The target was the mRNA interferase MazF from an unclassified Candidatus Kentron: MPSMTTYNFGDVVLVGFPFTDLQTTKKRPAVVISRKTYQQNRPDVILMAVTSRIRQPLATGEAMLKDWQVAGLARPSVLKPLIATLEQRRIVKVMGRLSVADMADLDVLIQTILGNSPHE

The starting binder was a nanobody of 121 residues: QVQLVESGGGLVQAGGSLRLSCTASGYTGAFSSMAWYRQAPGKERELVAAISSGGYTEYADSVKGRFTISRDNTKNTVSLQMDSLKPEDTAVYYCNARIFDAETGRRVDFWGQGTQVTVSS

Modelled complex:
């Protein structure tokens, strides 16, 4: 059976769909945050926004990507807590993948801002 | 105070193996990532391998297939199994651990004092 293209958690992708904080419909980088198992039975991926518009101090839920160049980004970039579900066909290409250090920070970021923690 | 203590370094002949270990004390939480870096004389410190608390791993190209990083989150210990060692692997190896605070975006890195690995031909 042909399968839908699936992406790994932490893949940096170029998307043609605007995020809320984007001013245009131009293509923008984003990070895949959905699991492959989620993607295998759906035509969608869940993405977290990346922006090179950096303001200090960072807001709650933001994280600077330390290894942005290895990830395939052209400029220093920040993860923002702008999350969207997009059809997989909206992904133009894979730009790269977060370093393990940045992926670890992403995982902590997601657990901090999303979900229902029994310890809160 | 967080302290990282490396062990397992030493002298080994080319083709041999060593296992480095690093234990963090003074912190009861989980580090977001732990890693091994190395620095040879006259060279910059470079990443050798990293591992996240979730188990994602990364390796320098020069060590892929020869080195294996692992961690035990309950003991805050990271290990590096080094097989098929080469003279160019000679360096001081440093343990690194990171705490990341997602609410503030702050990162704190901790470093060990290093352990010497010498590979003779």
């Amino acid at each position: 059976m042909p399968s839908m293209t699936t992406y790994n958690f932490g893949d940096v992708v170029l998307v043609g769909f605007p995020f809320t904080d984007l001013q245009t419909t131009k293509k923008r980088p984003a990070v895949v945050i959905s699991r492959k198992t989620y993607q295998q039975n759906r035509p969608d991926v869940i993405l977290m926004a990346v922006t090179s518009r950096i303001r200090q101090p960072l807001a709650t839920g933001e994280a600077m990507l330390k290894d942005w160049q290895v990830a395939g980004l052209a400029r220093p970039s920040v993860l923002k807590p702008l999350i969207a579900t997009l059809e997989q066909r909206r992904i133009v290409k894979v730009m790269g993948r977060l370093s393990v250090a940045d992926m670890a920070d992403l995982d902590v970021l997601i657990q901090t801002i999303l979900g229902n923690s029994p310890h809160e | 105070q967080v302290q990282l203590v490396e062990s397992g370094g030493g002298l080994v002949q080319a083709g041999g193996s060593l296992r480095l270990s690093c234990t963090a004390s003074g912190y009861t939480g989980a580090f977001s990532s732990m890693a091994w870096y190395r620095q040879a004389p006259g060279k910059e410190r470079e990443l050798v391998a990293a591992i996240s608390s979730g188990g994602y791993t990364e390796y320098a190209d020069s060590v892929k297939g020869r080195f294996t990083i692992s961690r035990d989150n309950t003991k805050n210990t990271v290990s590096l199994q080094m097989d098929s060692l080469k003279p160019e692997d000679t360096a001081v190896y440093y343990c690194n651990a990171r705490i990341f605070d997602a609410e503030t975006g702050r990162r704190v890195d901790f470093w060990g004092q290093g352990t010497q690995v010498t590979v003779s031909s």

The site on MazF comprised a helical stretch from Val100 to Thr112, a loop running from Leu58 to Ala63, and nearby residues including Phe9, Lys66 and Arg97. Numbering is sequential along each chain and follows no antibody scheme. All structures and binding effects described here were predicted by computation, not measured in a laboratory. Each round edited the best nanobody so far, called the parent sequence, and was judged against it.

## Round 1: Glu58 and Gly105

The edits were glutamate 58 to methionine in CDR2 and glycine 105 to histidine in CDR3. The starting nanobody had no reliable placement on MazF, so neither old residue had identifiable partners. The pair was predicted to be tolerated, with little change either way. The variant's placement was also uncertain, and the parent sequence was kept.

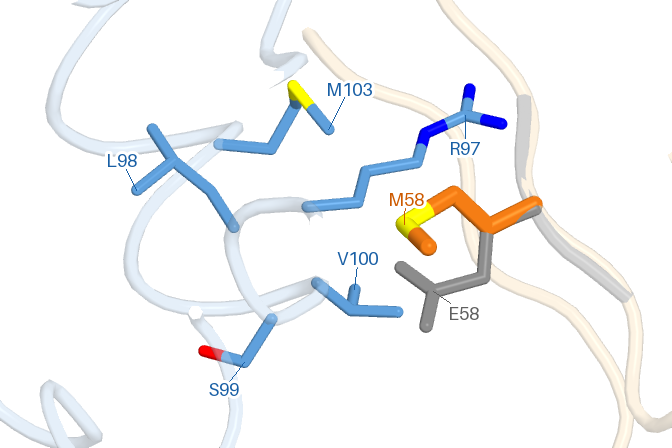
Glutamate 58 to methionine near the target's Arg97, Val100 and Met103, with the old binder laid onto the new pose (old side chain gray, new orange, target residues blue). In every panel, a dashed line is a polar contact in that particular model; the text follows the consensus of the predictions, so the two can differ.

## Round 2: Ser32 and Tyr56

Serine 32 to leucine in CDR1 was combined with tyrosine 56 to alanine in CDR2, again with the old contacts unknown. The calculation disfavored the pair, and it was dropped. No dependable pose emerged to explain why.

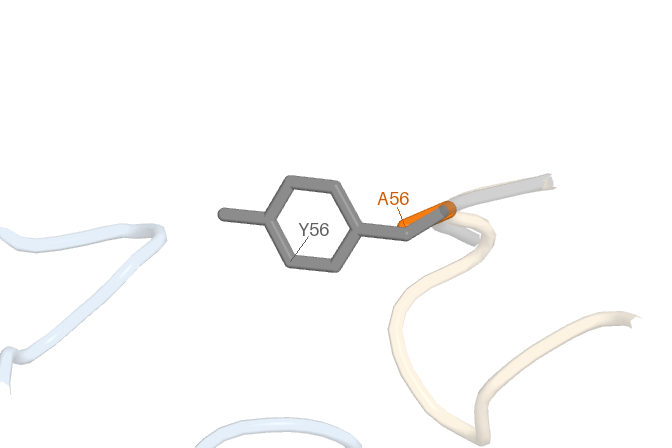
Tyrosine 56 to alanine, with the old binder laid onto the new pose and no target residue close enough to draw.

## Round 3: Ala102

A single edit, alanine 102 to glycine, removed a methyl group from CDR3 at a position with no established contacts. This nanobody was predicted to bind better and became the parent sequence. It had a credible pose, with Gly102 lightly brushing the target's Gly61, Val108, Leu109 and Thr112. Glycine's small size and backbone freedom may have let CDR3 settle between the target's loop and helix.

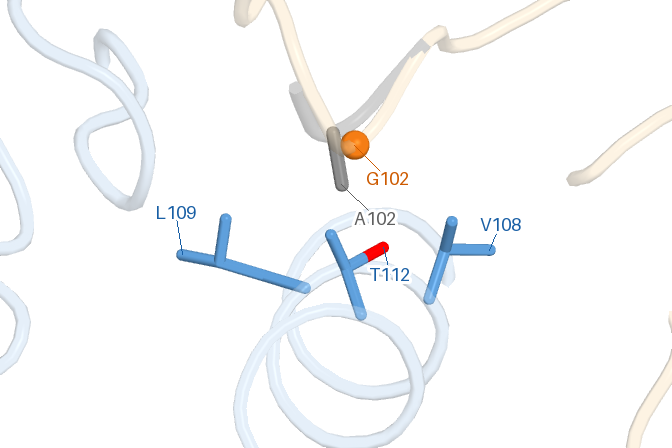
Alanine 102 to glycine beside the target's Val108, Leu109 and Thr112.

## Round 4: Ser32 and Arg98

This round changed serine 32 to tryptophan and, in CDR3, arginine 98 to histidine. Ser32 had hydrogen-bonded to the target's Asp105, while Arg98 had formed salt bridges with its Asp102 and Asp105. The edits were predicted to be severely damaging and were discarded. The variant lacked a reliable pose. Crowding by tryptophan or loss of charge pairing could have contributed, but the two were not separated.

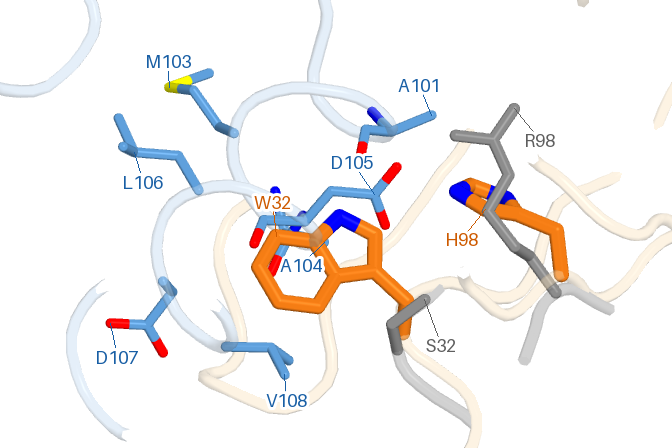
Serine 32 to tryptophan and arginine 98 to histidine, laid onto the parent's pose near the target's Ala101, Ala104, Asp105 and Val108.

## Round 5: Phe100 and Glu103

Both edits lay in CDR3: phenylalanine 100 to histidine and glutamate 103 to histidine. Phe100 had rested against the target's Ala63, Asp105 and Val108, and Glu103 against its Thr112. The variant was predicted to bind far worse, so the parent sequence stayed. No trustworthy pose remained. A polar ring at position 100 plausibly suited that largely nonpolar patch poorly, although position 103 may have shared the blame.

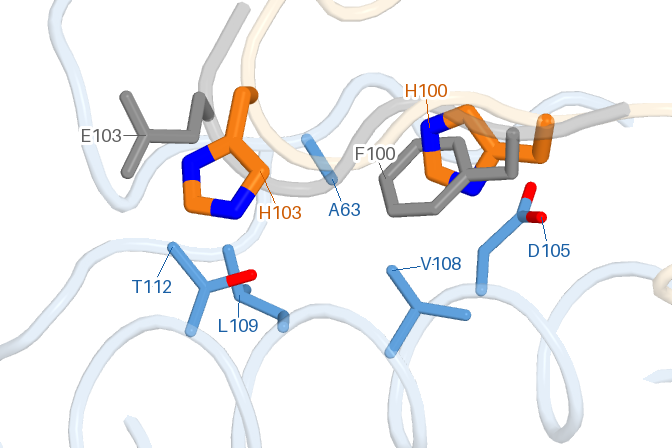
Phenylalanine 100 to histidine and glutamate 103 to histidine, with the target's Ala63, Asp105, Val108, Leu109 and Thr112.

## Round 6: Ser52

Serine 52 to leucine enlarged a CDR2 residue that had sat against the target's Ala104. The edit was predicted to destabilize the complex and was not kept. The nanobody's placement became uncertain, perhaps because a branched side chain needed more room than the helix surface allowed.

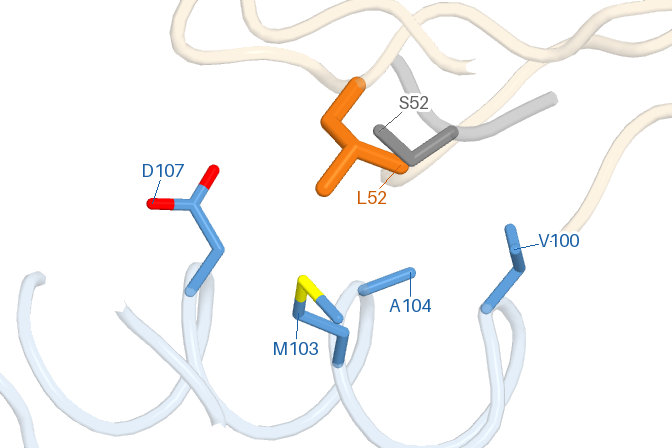
Serine 52 to leucine near the target's Val100, Met103, Ala104 and Asp107.

## Round 7: Ser33 and Arg98

Serine 33 to aspartate in CDR1 accompanied arginine 98 to lysine. Ser33 had grazed the target's Ala101 and Ala104, and Arg98 had paired with its Asp102 and Asp105. The calculation strongly disfavored this variant, which was set aside. It had no convincing pose. Since lysine preserved the positive charge, one suspect was the new carboxylate beside an already acidic helix, though lysine's different geometry could also have mattered.

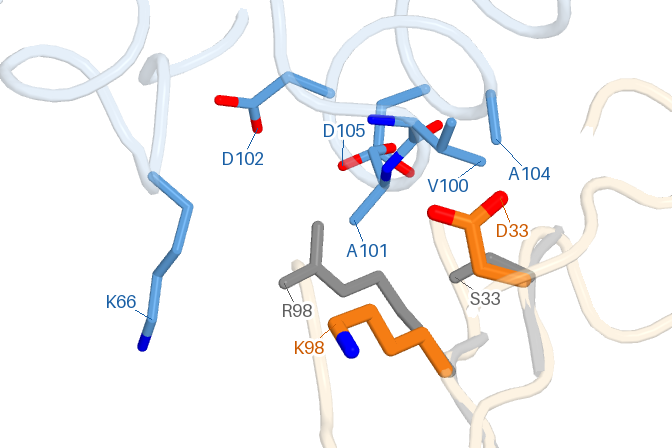
Arginine 98 to lysine and serine 33 to aspartate, laid onto the parent's pose near the target's Lys66, Ala101, Asp102, Ala104 and Asp105.

## Round 8: Ser33 and Glu103

The edits were serine 33 to tyrosine and glutamate 103 to tyrosine. Ser33 had only skimmed the target's Ala101 and Ala104, while Glu103 had leaned on its Thr112. Together they were predicted to be highly advantageous, and both entered the parent sequence.

Tyr33 packed against the target's Val100 and Ala101. Tyr103 lay against its Thr60 and Thr112 and made a backbone hydrogen bond to Thr60. The nanobody's Gly102 also gained a backbone-to-backbone hydrogen bond with the target's Gly61, while Ser32 lost its bond to the target's Asp105. The rings probably improved surface coverage on both helix and loop, but neither could be credited alone.

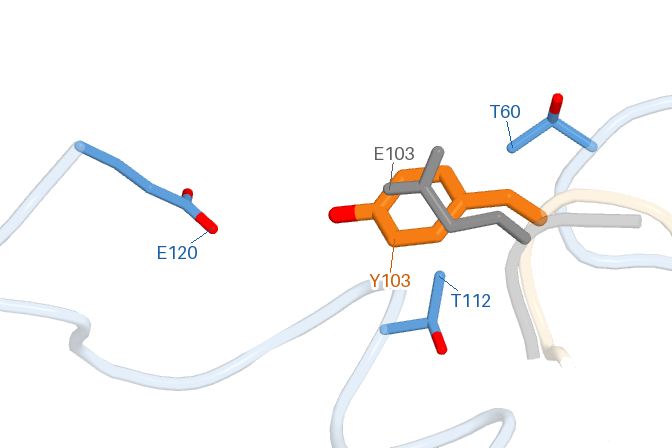
Glutamate 103 to tyrosine with the target's Thr60, Thr112 and Glu120.

## Round 9: Ser32 and Phe100

Serine 32 to aspartate was paired with phenylalanine 100 to tyrosine. Ser32 had made glancing contact with the target's Ala104, Asp105 and Val108, and Phe100 had nestled among its Ala63, Asp105, Val108 and Leu109. The pair was predicted to destabilize the complex greatly and was abandoned.

Asp32 met the target's Val108. Tyr100 hydrogen-bonded to the backbone of the target's Glu62 but no longer packed against Ala63 or Leu109. Gly102 lost its bond to the target's Gly61, and Tyr103 its packing against Thr60. The added hydroxyl may have displaced CDR3, and Asp32 may have been repelled by the target's Asp105.

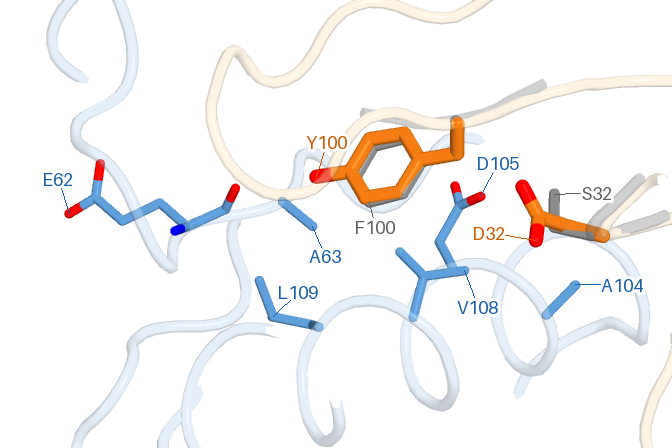
Phenylalanine 100 to tyrosine and serine 32 to aspartate, with the target's Glu62, Ala63, Asp105, Val108 and Leu109.

## Round 10: Ser32 and Tyr103

Next came serine 32 to leucine and tyrosine 103 to serine. Ser32 had lightly touched the target's helix, whereas Tyr103 had covered the target's Thr60 and Thr112. Binding was predicted to be much worse, leaving the parent sequence in place.

Ser103 kept the backbone hydrogen bond to the target's Thr60 but lost the ring's packing. Leu32 reached the target's Val108, while Ser52 came away from its Ala104. Both the uncovered threonines and a shift along the helix were plausible costs.

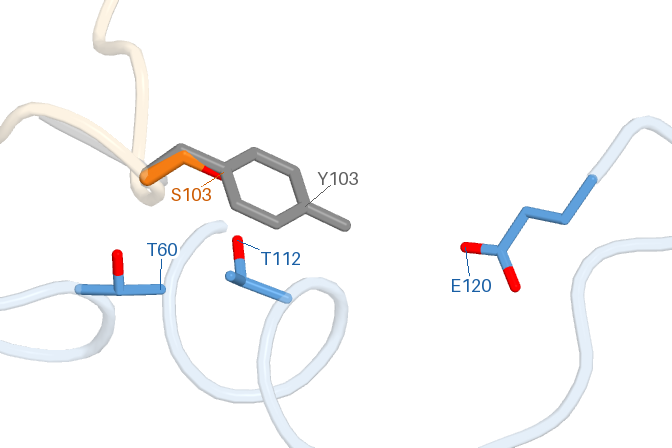
Tyrosine 103 to serine with the target's Thr60, Thr112 and Glu120.

## Round 11: Phe100

Phenylalanine 100 to leucine replaced the ring that had contacted the target's Ala63, Asp105, Val108 and Leu109. The edit was predicted to be tolerated, with essentially no gain or loss, and the parent sequence was retained. Leu100 touched the same residues, and Tyr33 added contact with the target's Ala104. The patch apparently needed nonpolar bulk but not an aromatic ring.

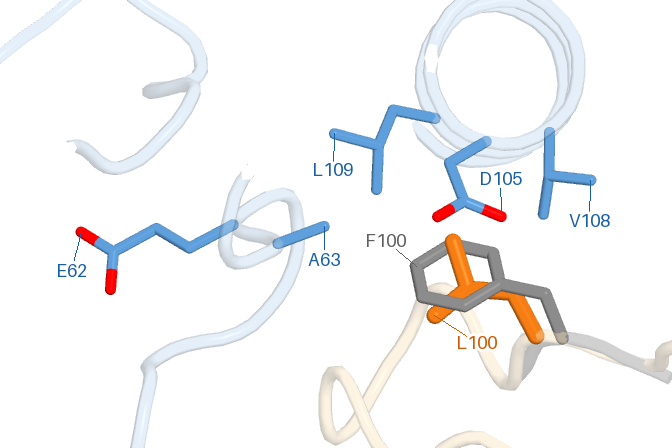
Phenylalanine 100 to leucine among the target's Ala63, Asp105, Val108 and Leu109.

## Round 12: Tyr103 and Gly105

Tyrosine 103 to tryptophan was combined with glycine 105 to valine. Tyr103 had lain against the target's Thr60 and Thr112, and Gly105 had just reached its Glu62. The variant was predicted to bind about equally well and was not adopted. Trp103 preserved the packing and the backbone hydrogen bond, suggesting that either large ring could serve. Val105 met the target's Leu58, with no evident net benefit.

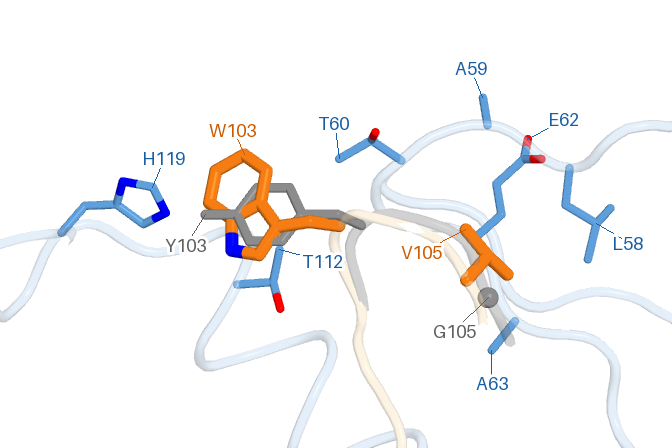
Tyrosine 103 to tryptophan and glycine 105 to valine, with the target's Leu58, Thr60, Glu62 and Thr112.

## Round 13: Ile51 and Gly102

The edits were isoleucine 51 to proline in CDR2 and glycine 102 to proline. Ile51 had grazed the target's Val100, and Gly102 had shared a backbone hydrogen bond with its Gly61. This combination was disfavored by the calculation and went no further.

Pro102 kept that bond and packed against the target's Val108, Leu109 and Thr112. Pro51 still grazed the target's Val100, but Ser52 lost contact with its Ala104, and Tyr56 moved from its Phe9 to Arg97 and Val100. Proline's restricted backbone may have distorted either loop despite the added packing.

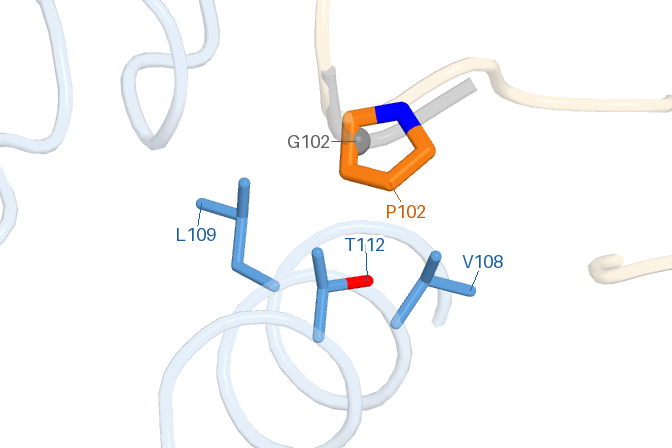
Glycine 102 to proline beside the target's Val108, Leu109 and Thr112.

## Round 14: Arg98 and Phe100

Arginine 98 to alanine was joined by phenylalanine 100 to leucine. In this parent sequence, Arg98 lay near the target's positively charged Lys66, its earlier salt bridges no longer evident. Phe100 still occupied the patch around the target's Ala63 and Val108. The pair was predicted to stabilize the complex, and both edits were carried forward.

Ala98 made no lasting contact, and Leu100 preserved the phenylalanine's contacts. The framework residue Tyr37 gained a hydrogen bond to the target's Lys66, while the nanobody's Arg107 lost one to the backbone of the target's Met64. Because leucine alone had been neutral, the gain probably came from removing the arginine and its repulsion with Lys66.

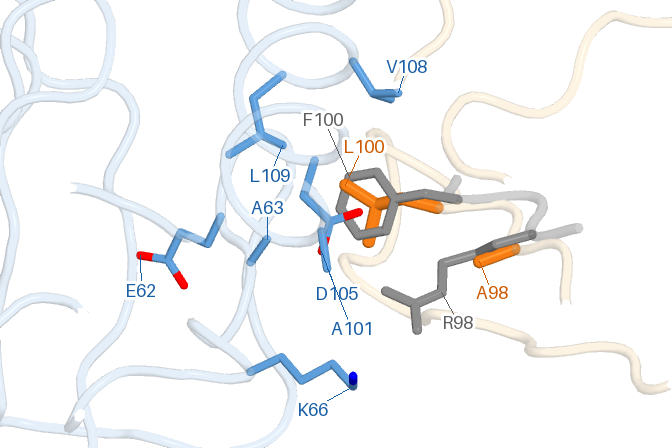
Phenylalanine 100 to leucine and arginine 98 to alanine, with the target's Ala63, Lys66, Asp105, Val108 and Leu109.

## Round 15: Ser53 and Asp101

Serine 53 to alanine in CDR2 came with aspartate 101 to asparagine in CDR3. Neither old residue had consistently touched MazF. The edits were predicted to be neutral, and the parent sequence stood. The replacements also stayed clear of the target, which likely explained the indifference.

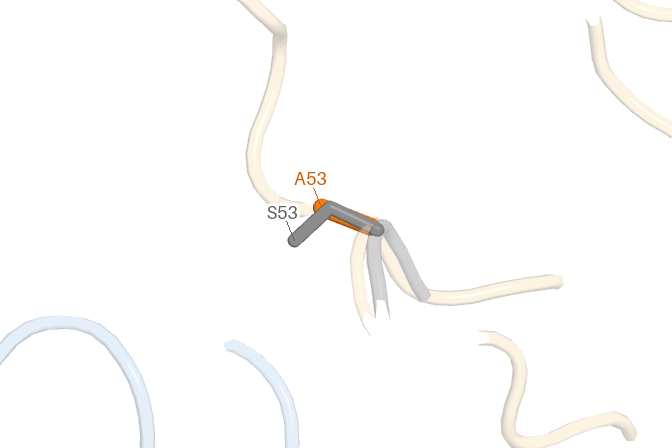
Serine 53 to alanine, with no target residue close enough to draw.

## What MazF wanted from a binder

The best design came from round 14 and carried Tyr33, Ala98, Leu100, Gly102 and Tyr103: QVQLVESGGGLVQAGGSLRLSCTASGYTGAFSYMAWYRQAPGKERELVAAISSGGYTEYADSVKGRFTISRDNTKNTVSLQMDSLKPEDTAVYYCNAAILDGYTGRRVDFWGQGTQVTVSS

It was predicted to bind far better than the starting nanobody, although confidence in its interface was only moderate.

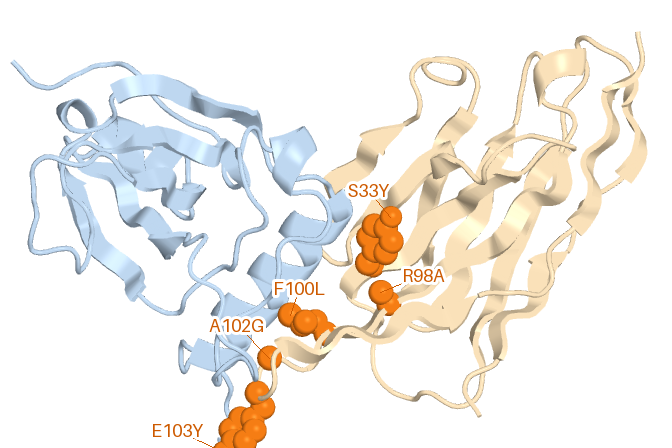
The final complex, with the target pale blue, the binder pale orange and side chains that differ from the start as orange spheres.

The predictions favored a CDR3 fitted between the target's loop and helix. That meant leucine or phenylalanine at position 100 against the target's Ala63, Val108 and Leu109, glycine at 102 bonded to the backbone of its Gly61, and a large aromatic residue at 103 over its Thr60.

Along the helix, the favored design placed Tyr33 against the target's Val100 and Ala101, and the small Ser32 and Ser52 against its Ala104. The nanobody's Ala50 and Glu58 also met the target's Val100, and Tyr56 covered its Phe9 and Met103. At position 98, the calculation ultimately preferred a small, uncharged residue, with Tyr37 bonding to the target's Lys66 and Arg107 pairing with its Asp105.

The predictions argued against leucine at 52 and, less directly, a positive charge facing the target's Lys66. They also disfavored variants with bulk at 32, aspartate at 32 or 33, polar rings at 100, serine at 103, or prolines at 51 and 102, although each of these warnings rested on paired edits.